Binder recognition at a mixed polar and nonpolar site on a bacterial depolymerase

A surface that mixes hydrocarbon with charge poses a chemical problem: a binder must cover the nonpolar groups without stripping water from charges it cannot pair. The site considered here, on a poly(3-hydroxyalkanoate) depolymerase from Bacillales, was such a surface. All structures and binding outcomes below were estimated by computation, and none was measured.

Target sequence: MNRQEITAVIIKNLYEIVPELEGRELRPEDRLSDLGLNSIDRADLISMVMEDLSLLQNQRSQFVGMSSIGELADGFLGKL

Starting 73-residue minibinder: SERRREAREAQYREDARRLLALMEKMDEPGTEEAARSIVEFARATIETLDDPTAKRFAEEALQEYKERRAARQ

This is the structural model for those sequences.
Amino acid sequence: MNRQEITAVIIKNLYEIVPELEGRELRPEDRLSDLGLNSIDRADLISMVMEDLSLLQNQRSQFVGMSSIGELADGFLGKL
Amino acid sequence: SERRREAREAQYREDARRLLALMEKMDEPGTEEAARSIVEFARATIETLDDPTAKRFAEEALQEYKERRAARQ
């Protein structure tokens, strides 16, 4: 998978977690806190995306400090 | 105001409930390796919380997860 495909998976899960984002164009530079995610929402997102990407054998904790859609995408890409 | 404080605390309790549910979902394999990973992830997540009340409720959720797991052994 490439960065764009991983970004699409992240965005799909963001709409599930924060339905109010639907209709808004989400971009890699968007910060998760600016999209309305609190820390629990971010934990949820990390877990859901890692499941979708079949990455659950990796430690989820390593992604907790990542703050934007693009940072997450780059992090997940590095583990594929 | 009292109403705003109650709403904030209700939100923090809902967030803590969501964290507990997430930990239980991640523990579907039921292995000790999964449990250690879950605790590590929850601790890292809790560390990113700023509000002391939100952090306390999340810590209670983590403790509840540990207690439930211990009771299953």

The largely helical target site offered nonpolar I40, A43, I46 and V64 among polar residues such as S39, acidic D41, D44 and E51, and basic R60. The binder faced it with its first two helices. Each trial modified the current lead, initially the starting design, and was judged against it; substitutions were kept only where stated.

Trial 1 made L19→R in binder helix 1, and predicted affinity fell sharply. Leucine had rested against target I40, whereas the variant had no reliable binding mode. A charged group was probably a poor neighbour for that hydrocarbon side chain.

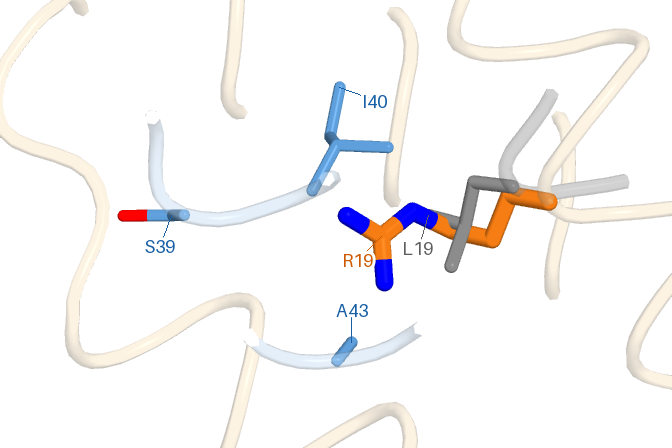
L19→R, with the old side chain gray, the new one orange, and target S39, I40 and A43 blue. Dashes in these pictures mark polar contacts in a single prediction; some don't hold up in repeat predictions, and the text doesn't count them.

Trial 2 combined K25→Y with F41→A and was predicted to be strongly deleterious. The lysine had formed a salt bridge with target E51, while the phenylalanine, on helix 2, had covered target A43, I46, R60 and V64. No dependable complex emerged, and the loss of either charge or ring could have been responsible.

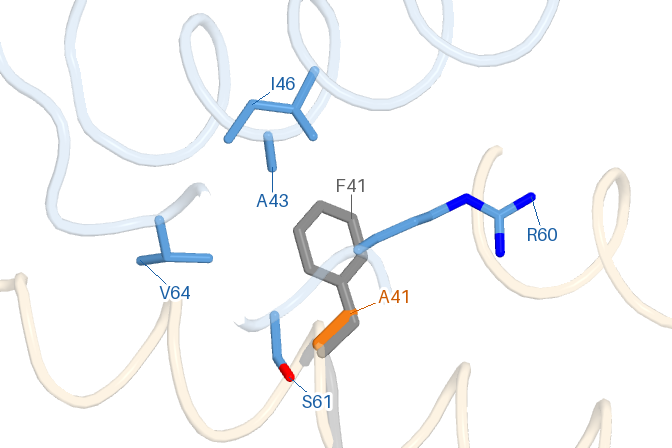
F41→A overlaid on the earlier pose, with target A43, I46, R60 and V64.

In trial 3, R18→H and A44→W were predicted to weaken binding greatly. Arginine had lain along target I40 and paired with D41 and D44; alanine had touched target V64. The variant's placement was uncertain. Shorter, mostly neutral histidine may have forfeited the salt bridges, or tryptophan may have crowded a close approach.

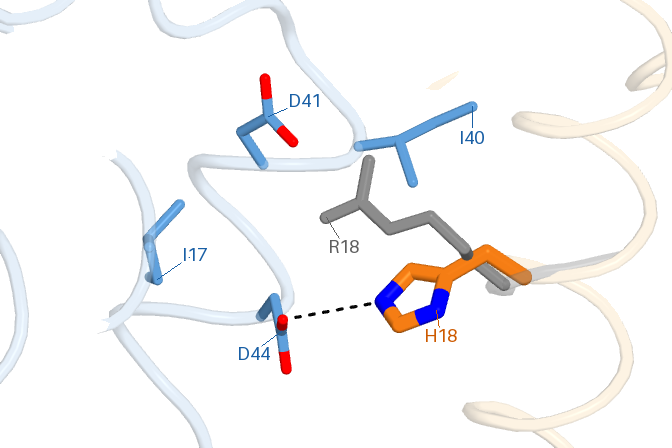
R18→H beside target I40, D41 and D44.

Trial 4, M26→E with T45→H, was far inferior by the score. Methionine had leaned on target R60, and threonine on target S39. Although glutamate could in principle pair with arginine, no convincing complex was modelled, and the two effects could not be separated.

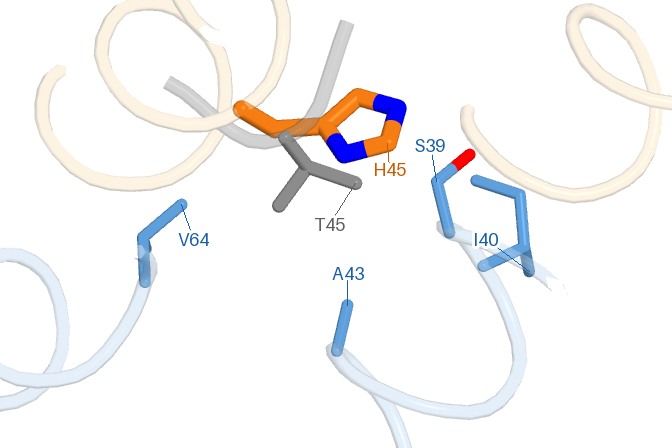
T45→H near target S39, I40, A43 and V64.

Trial 5 placed S37→L in helix 2 and was predicted to be neutral. Serine's hydrogen bond to target Q59 gave way to leucine packing against target N58 and Q59, apparently an even exchange. The current lead kept its serine.

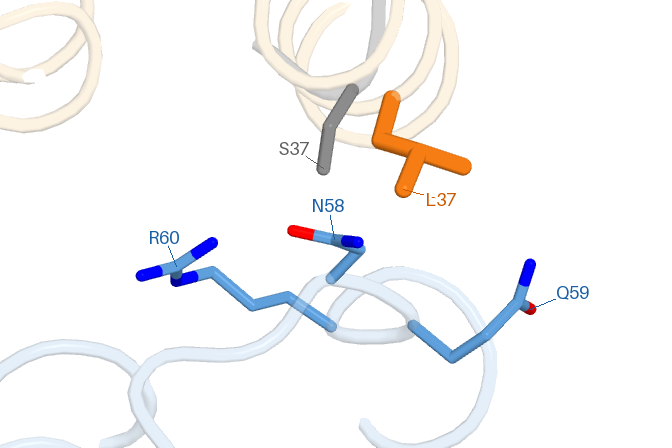
S37→L with target N58, Q59 and R60.

With F41→D and L49→I in trial 6, predicted affinity dropped steeply. The binder adopted a different pose, in which neither new residue held a consistent contact. Phenylalanine's broad packing was gone, as was the contact between binder loop position 49 and target S39. A carboxylate facing a largely nonpolar patch seemed the likelier cause.

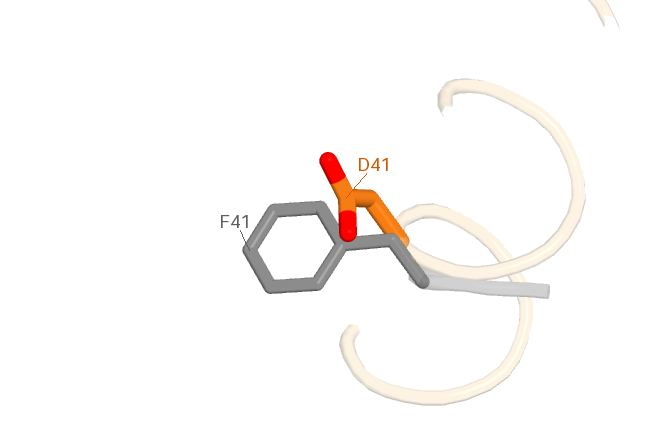
F41→D with the old binder overlaid on the new pose and no target residue near enough to draw.

Trial 7 paired E40→W with F41→I and was predicted to be very harmful. Glutamate had hydrogen-bonded to target S61, and the variant could not be placed reliably. Isoleucine preserved nonpolar character at binder position 41 but perhaps lacked the ring's reach, although the tryptophan could equally have been at fault.

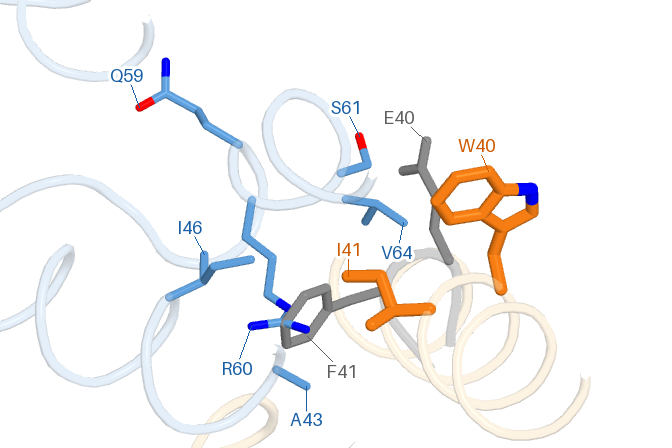
E40→W and F41→I with target A43, I46, R60, S61 and V64.

Trial 8 introduced E6→A, A7→E and E28→A, and predicted affinity rose. None of these positions, the first two in helix 1 and the third in a loop, consistently touched the target before or after. Binder L22 gained packing against target D44, but the contacts did not clearly explain the improvement. This variant became the current lead.

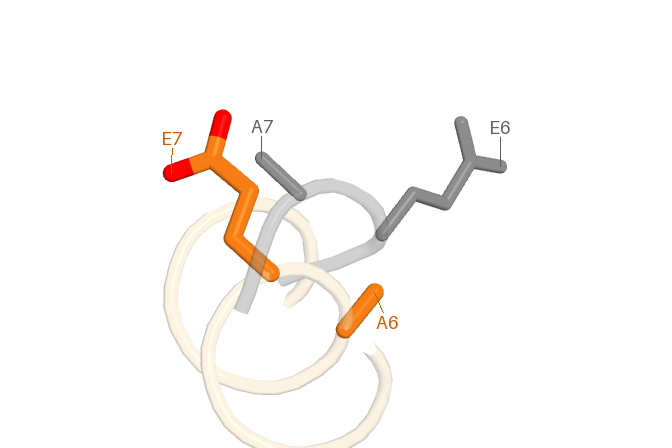
E6→A and A7→E, with no target residue near enough to draw.

In trial 9, D15→V, S37→T and F41→A were together predicted to weaken binding severely. Aspartate had hydrogen-bonded to target N38 and touched I40, and valine's side chain could offer no such bond. The binder's aromatic ring was also removed, as in trial 2, and again no credible binding mode resulted.

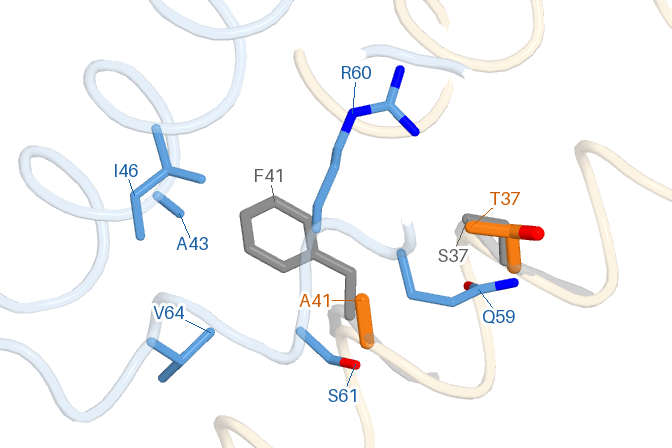
F41→A and S37→T overlaid on the earlier pose, with target A43, I46, Q59, R60 and V64.

Trial 10 made T45→R alone, which was far inferior by the score. Threonine had sat against target S39; with arginine, the complex was poorly defined. The position lay near target A43 and V64, where partly burying a charge would plausibly be costly.

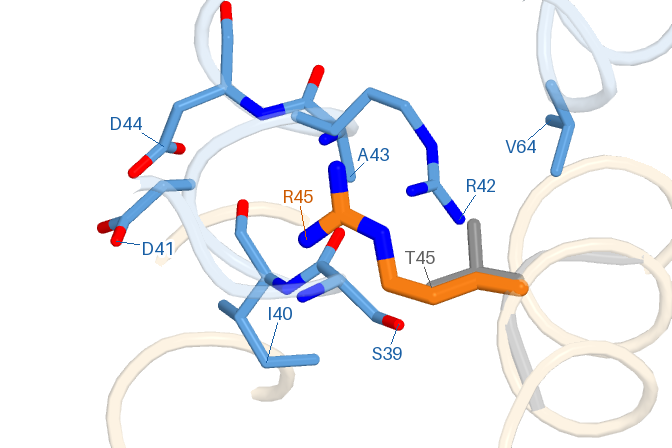
T45→R overlaid on the earlier pose, with target S39, I40, R42, A43 and V64.

Trial 11, S37→D with A54→Q, was predicted to be deleterious. Binder position 37 traded its hydrogen bond to target Q59 for a salt bridge with R60, while position 54 in helix 3 remained out of steady contact. Binder E40 gained a hydrogen bond to target Q59, and binder L49 lost its packing against target S39. The new ion pair may not have repaid the cost of displacing water.

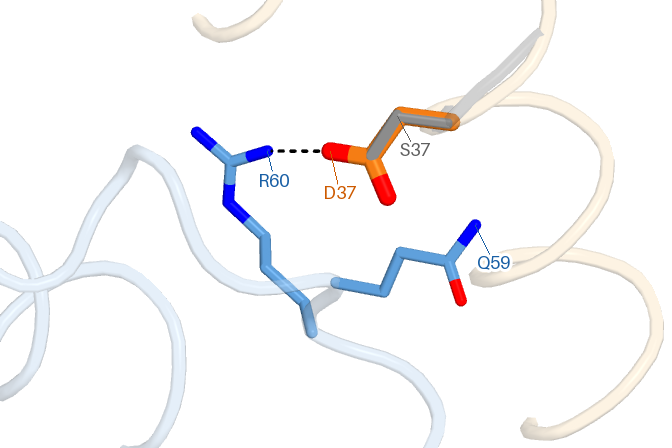
S37→D beside target Q59 and R60.

Trial 12 combined L22→R, A44→Y and T45→M, and predicted affinity fell a long way. The original residues had met target A43 and D44, V64, and S39, respectively. Every replacement was larger, so crowding or the added charge could have contributed, but no trustworthy pose was available to decide.

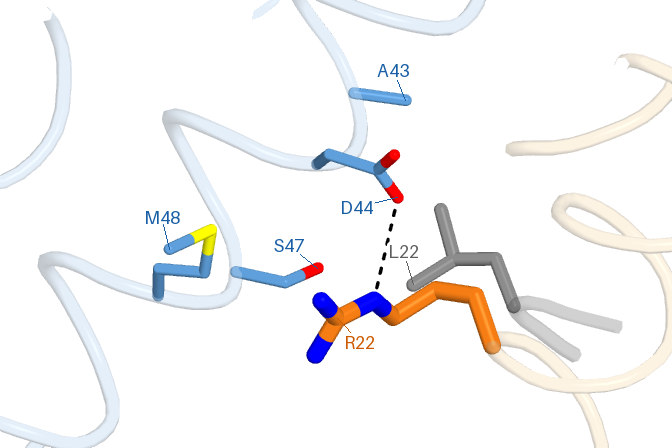
L22→R near target A43, D44, S47 and M48.

In trial 13, M26→L in helix 1 was predicted to strengthen binding. Both side chains lay against target R60, and binder L22 lost its contact with target D44, so the contacts offered no evident explanation. Less flexible leucine may have settled more readily against the arginine's hydrocarbon stem. The substitution joined the current lead.

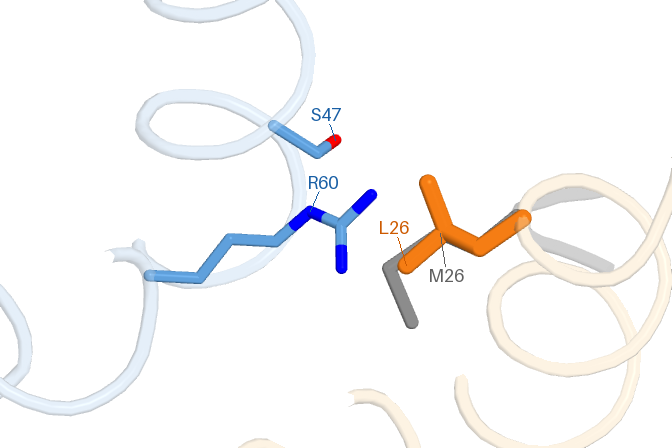
M26→L with target S47 and R60.

Trial 14 made L22→Q, which was predicted to be highly deleterious. Leucine had covered target A43; glutamine instead hydrogen-bonded to the backbone of target I40 and touched D44. Binder A44 also lost a contact with target S61. A polar bond was apparently poor compensation for nonpolar packing over alanine's methyl group.

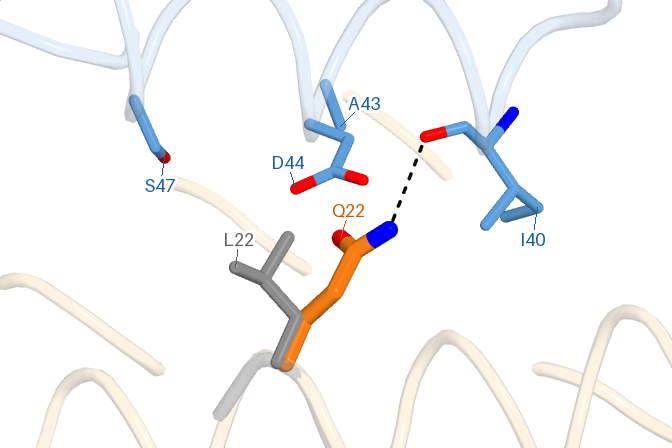
L22→Q among target I40, A43, D44 and S47.

L26→Q and S37→H, in trial 15, lowered predicted affinity greatly. Glutamine stayed against target R60 and added a hydrogen bond to S47, while packing at binder position 37 shifted from target N58 to Q59. Binder T48 gained a backbone hydrogen bond with target S39, and binder A44 parted from target S61. Reduced nonpolar character at position 26 may have outweighed the added bonds, though histidine's share was unresolved.

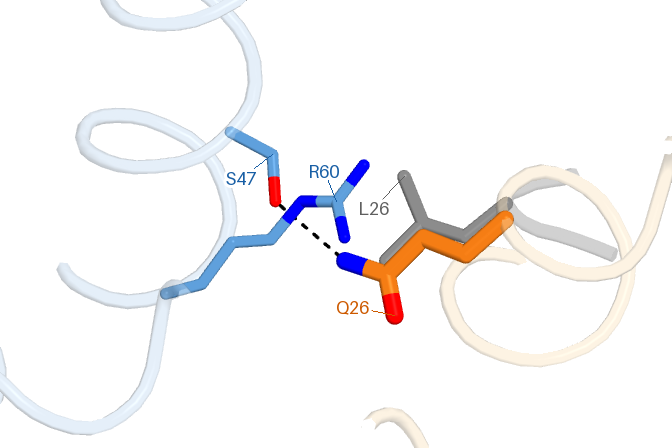
L26→Q beside target S47 and R60.

Trial 16 introduced T45→W, T48→W and L49→H and was inferior by the score. All three original residues had engaged target S39. Binder W45 now hydrogen-bonded to that serine's backbone and reached target I40, binder W48 exchanged a hydrogen bond for packing against target S39, R42 and V64, and binder H49 hydrogen-bonded to the serine. The bulk was accommodated, but perhaps at a price, since binder D15 lost its bond to target N38.

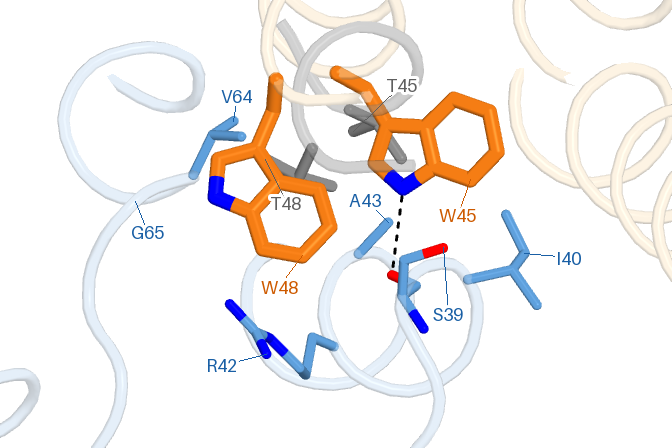
T45→W and T48→W with target S39, I40, R42 and V64.

Trial 17 paired T45→I with L49→I and was predicted to be beneficial. Binder I45 retained target S39 and extended to A43 and V64, while binder I49 still touched the serine. Contacts from binder L19 to target I40 and binder A44 to target S61 disappeared. Isoleucine, branched like threonine but without its hydroxyl, probably suited the nonpolar patch, although neither substitution was tested alone. Both were kept.

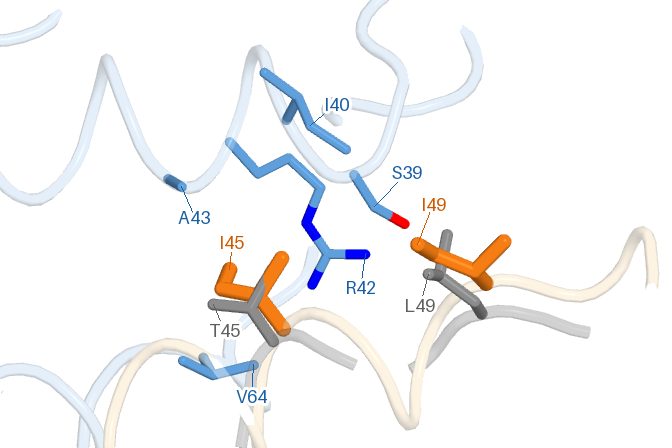
T45→I and L49→I with target S39, A43 and V64.

The best design of the series thus carried E6→A, A7→E, M26→L, E28→A, T45→I and L49→I. It was far superior to the start by the score, and its interface was predicted with confidence.

Final sequence: SERRRAEREAQYREDARRLLALMEKLDAPGTEEAARSIVEFARAIIETIDDPTAKRFAEEALQEYKERRAARQ

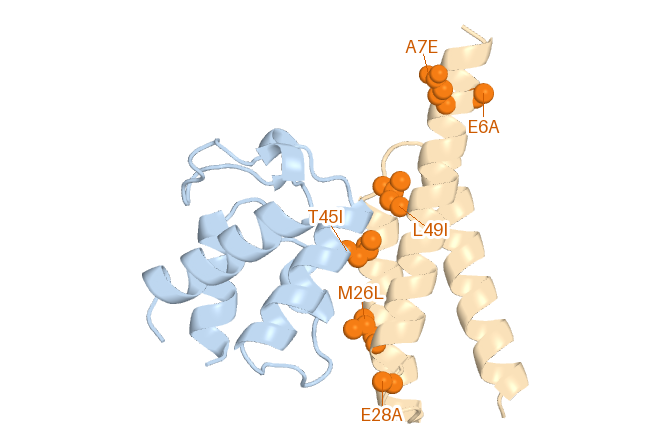
The final complex, with the target pale blue, the binder pale orange and side chains differing from the start as orange spheres.

The predictions favored a nonpolar centre on the binder: aromatic F41 across target A43, I46, R60 and V64, aliphatic L22 and I45 around target A43, L26 against target R60, and small A44 beside target V64. Around it, the preferred design kept polar partners: binder R18 for target D41 and D44, binder D15 for target N38, binder E40 for target S61, and binder T48, with nonpolar I49, for target S39. Support for most of these came from combined substitutions; even F41, whose replacement always accompanied a large predicted loss, was never changed alone. Binder position 37 accepted serine or leucine.

The predictions disfavored arginine at binder positions 19 and 45, glutamine at 22 and, less certainly, polar residues at 26 and large rings at 44. Overall, they favored well-fitted nonpolar side chains within a polar rim over extra hydrogen bonds at the centre.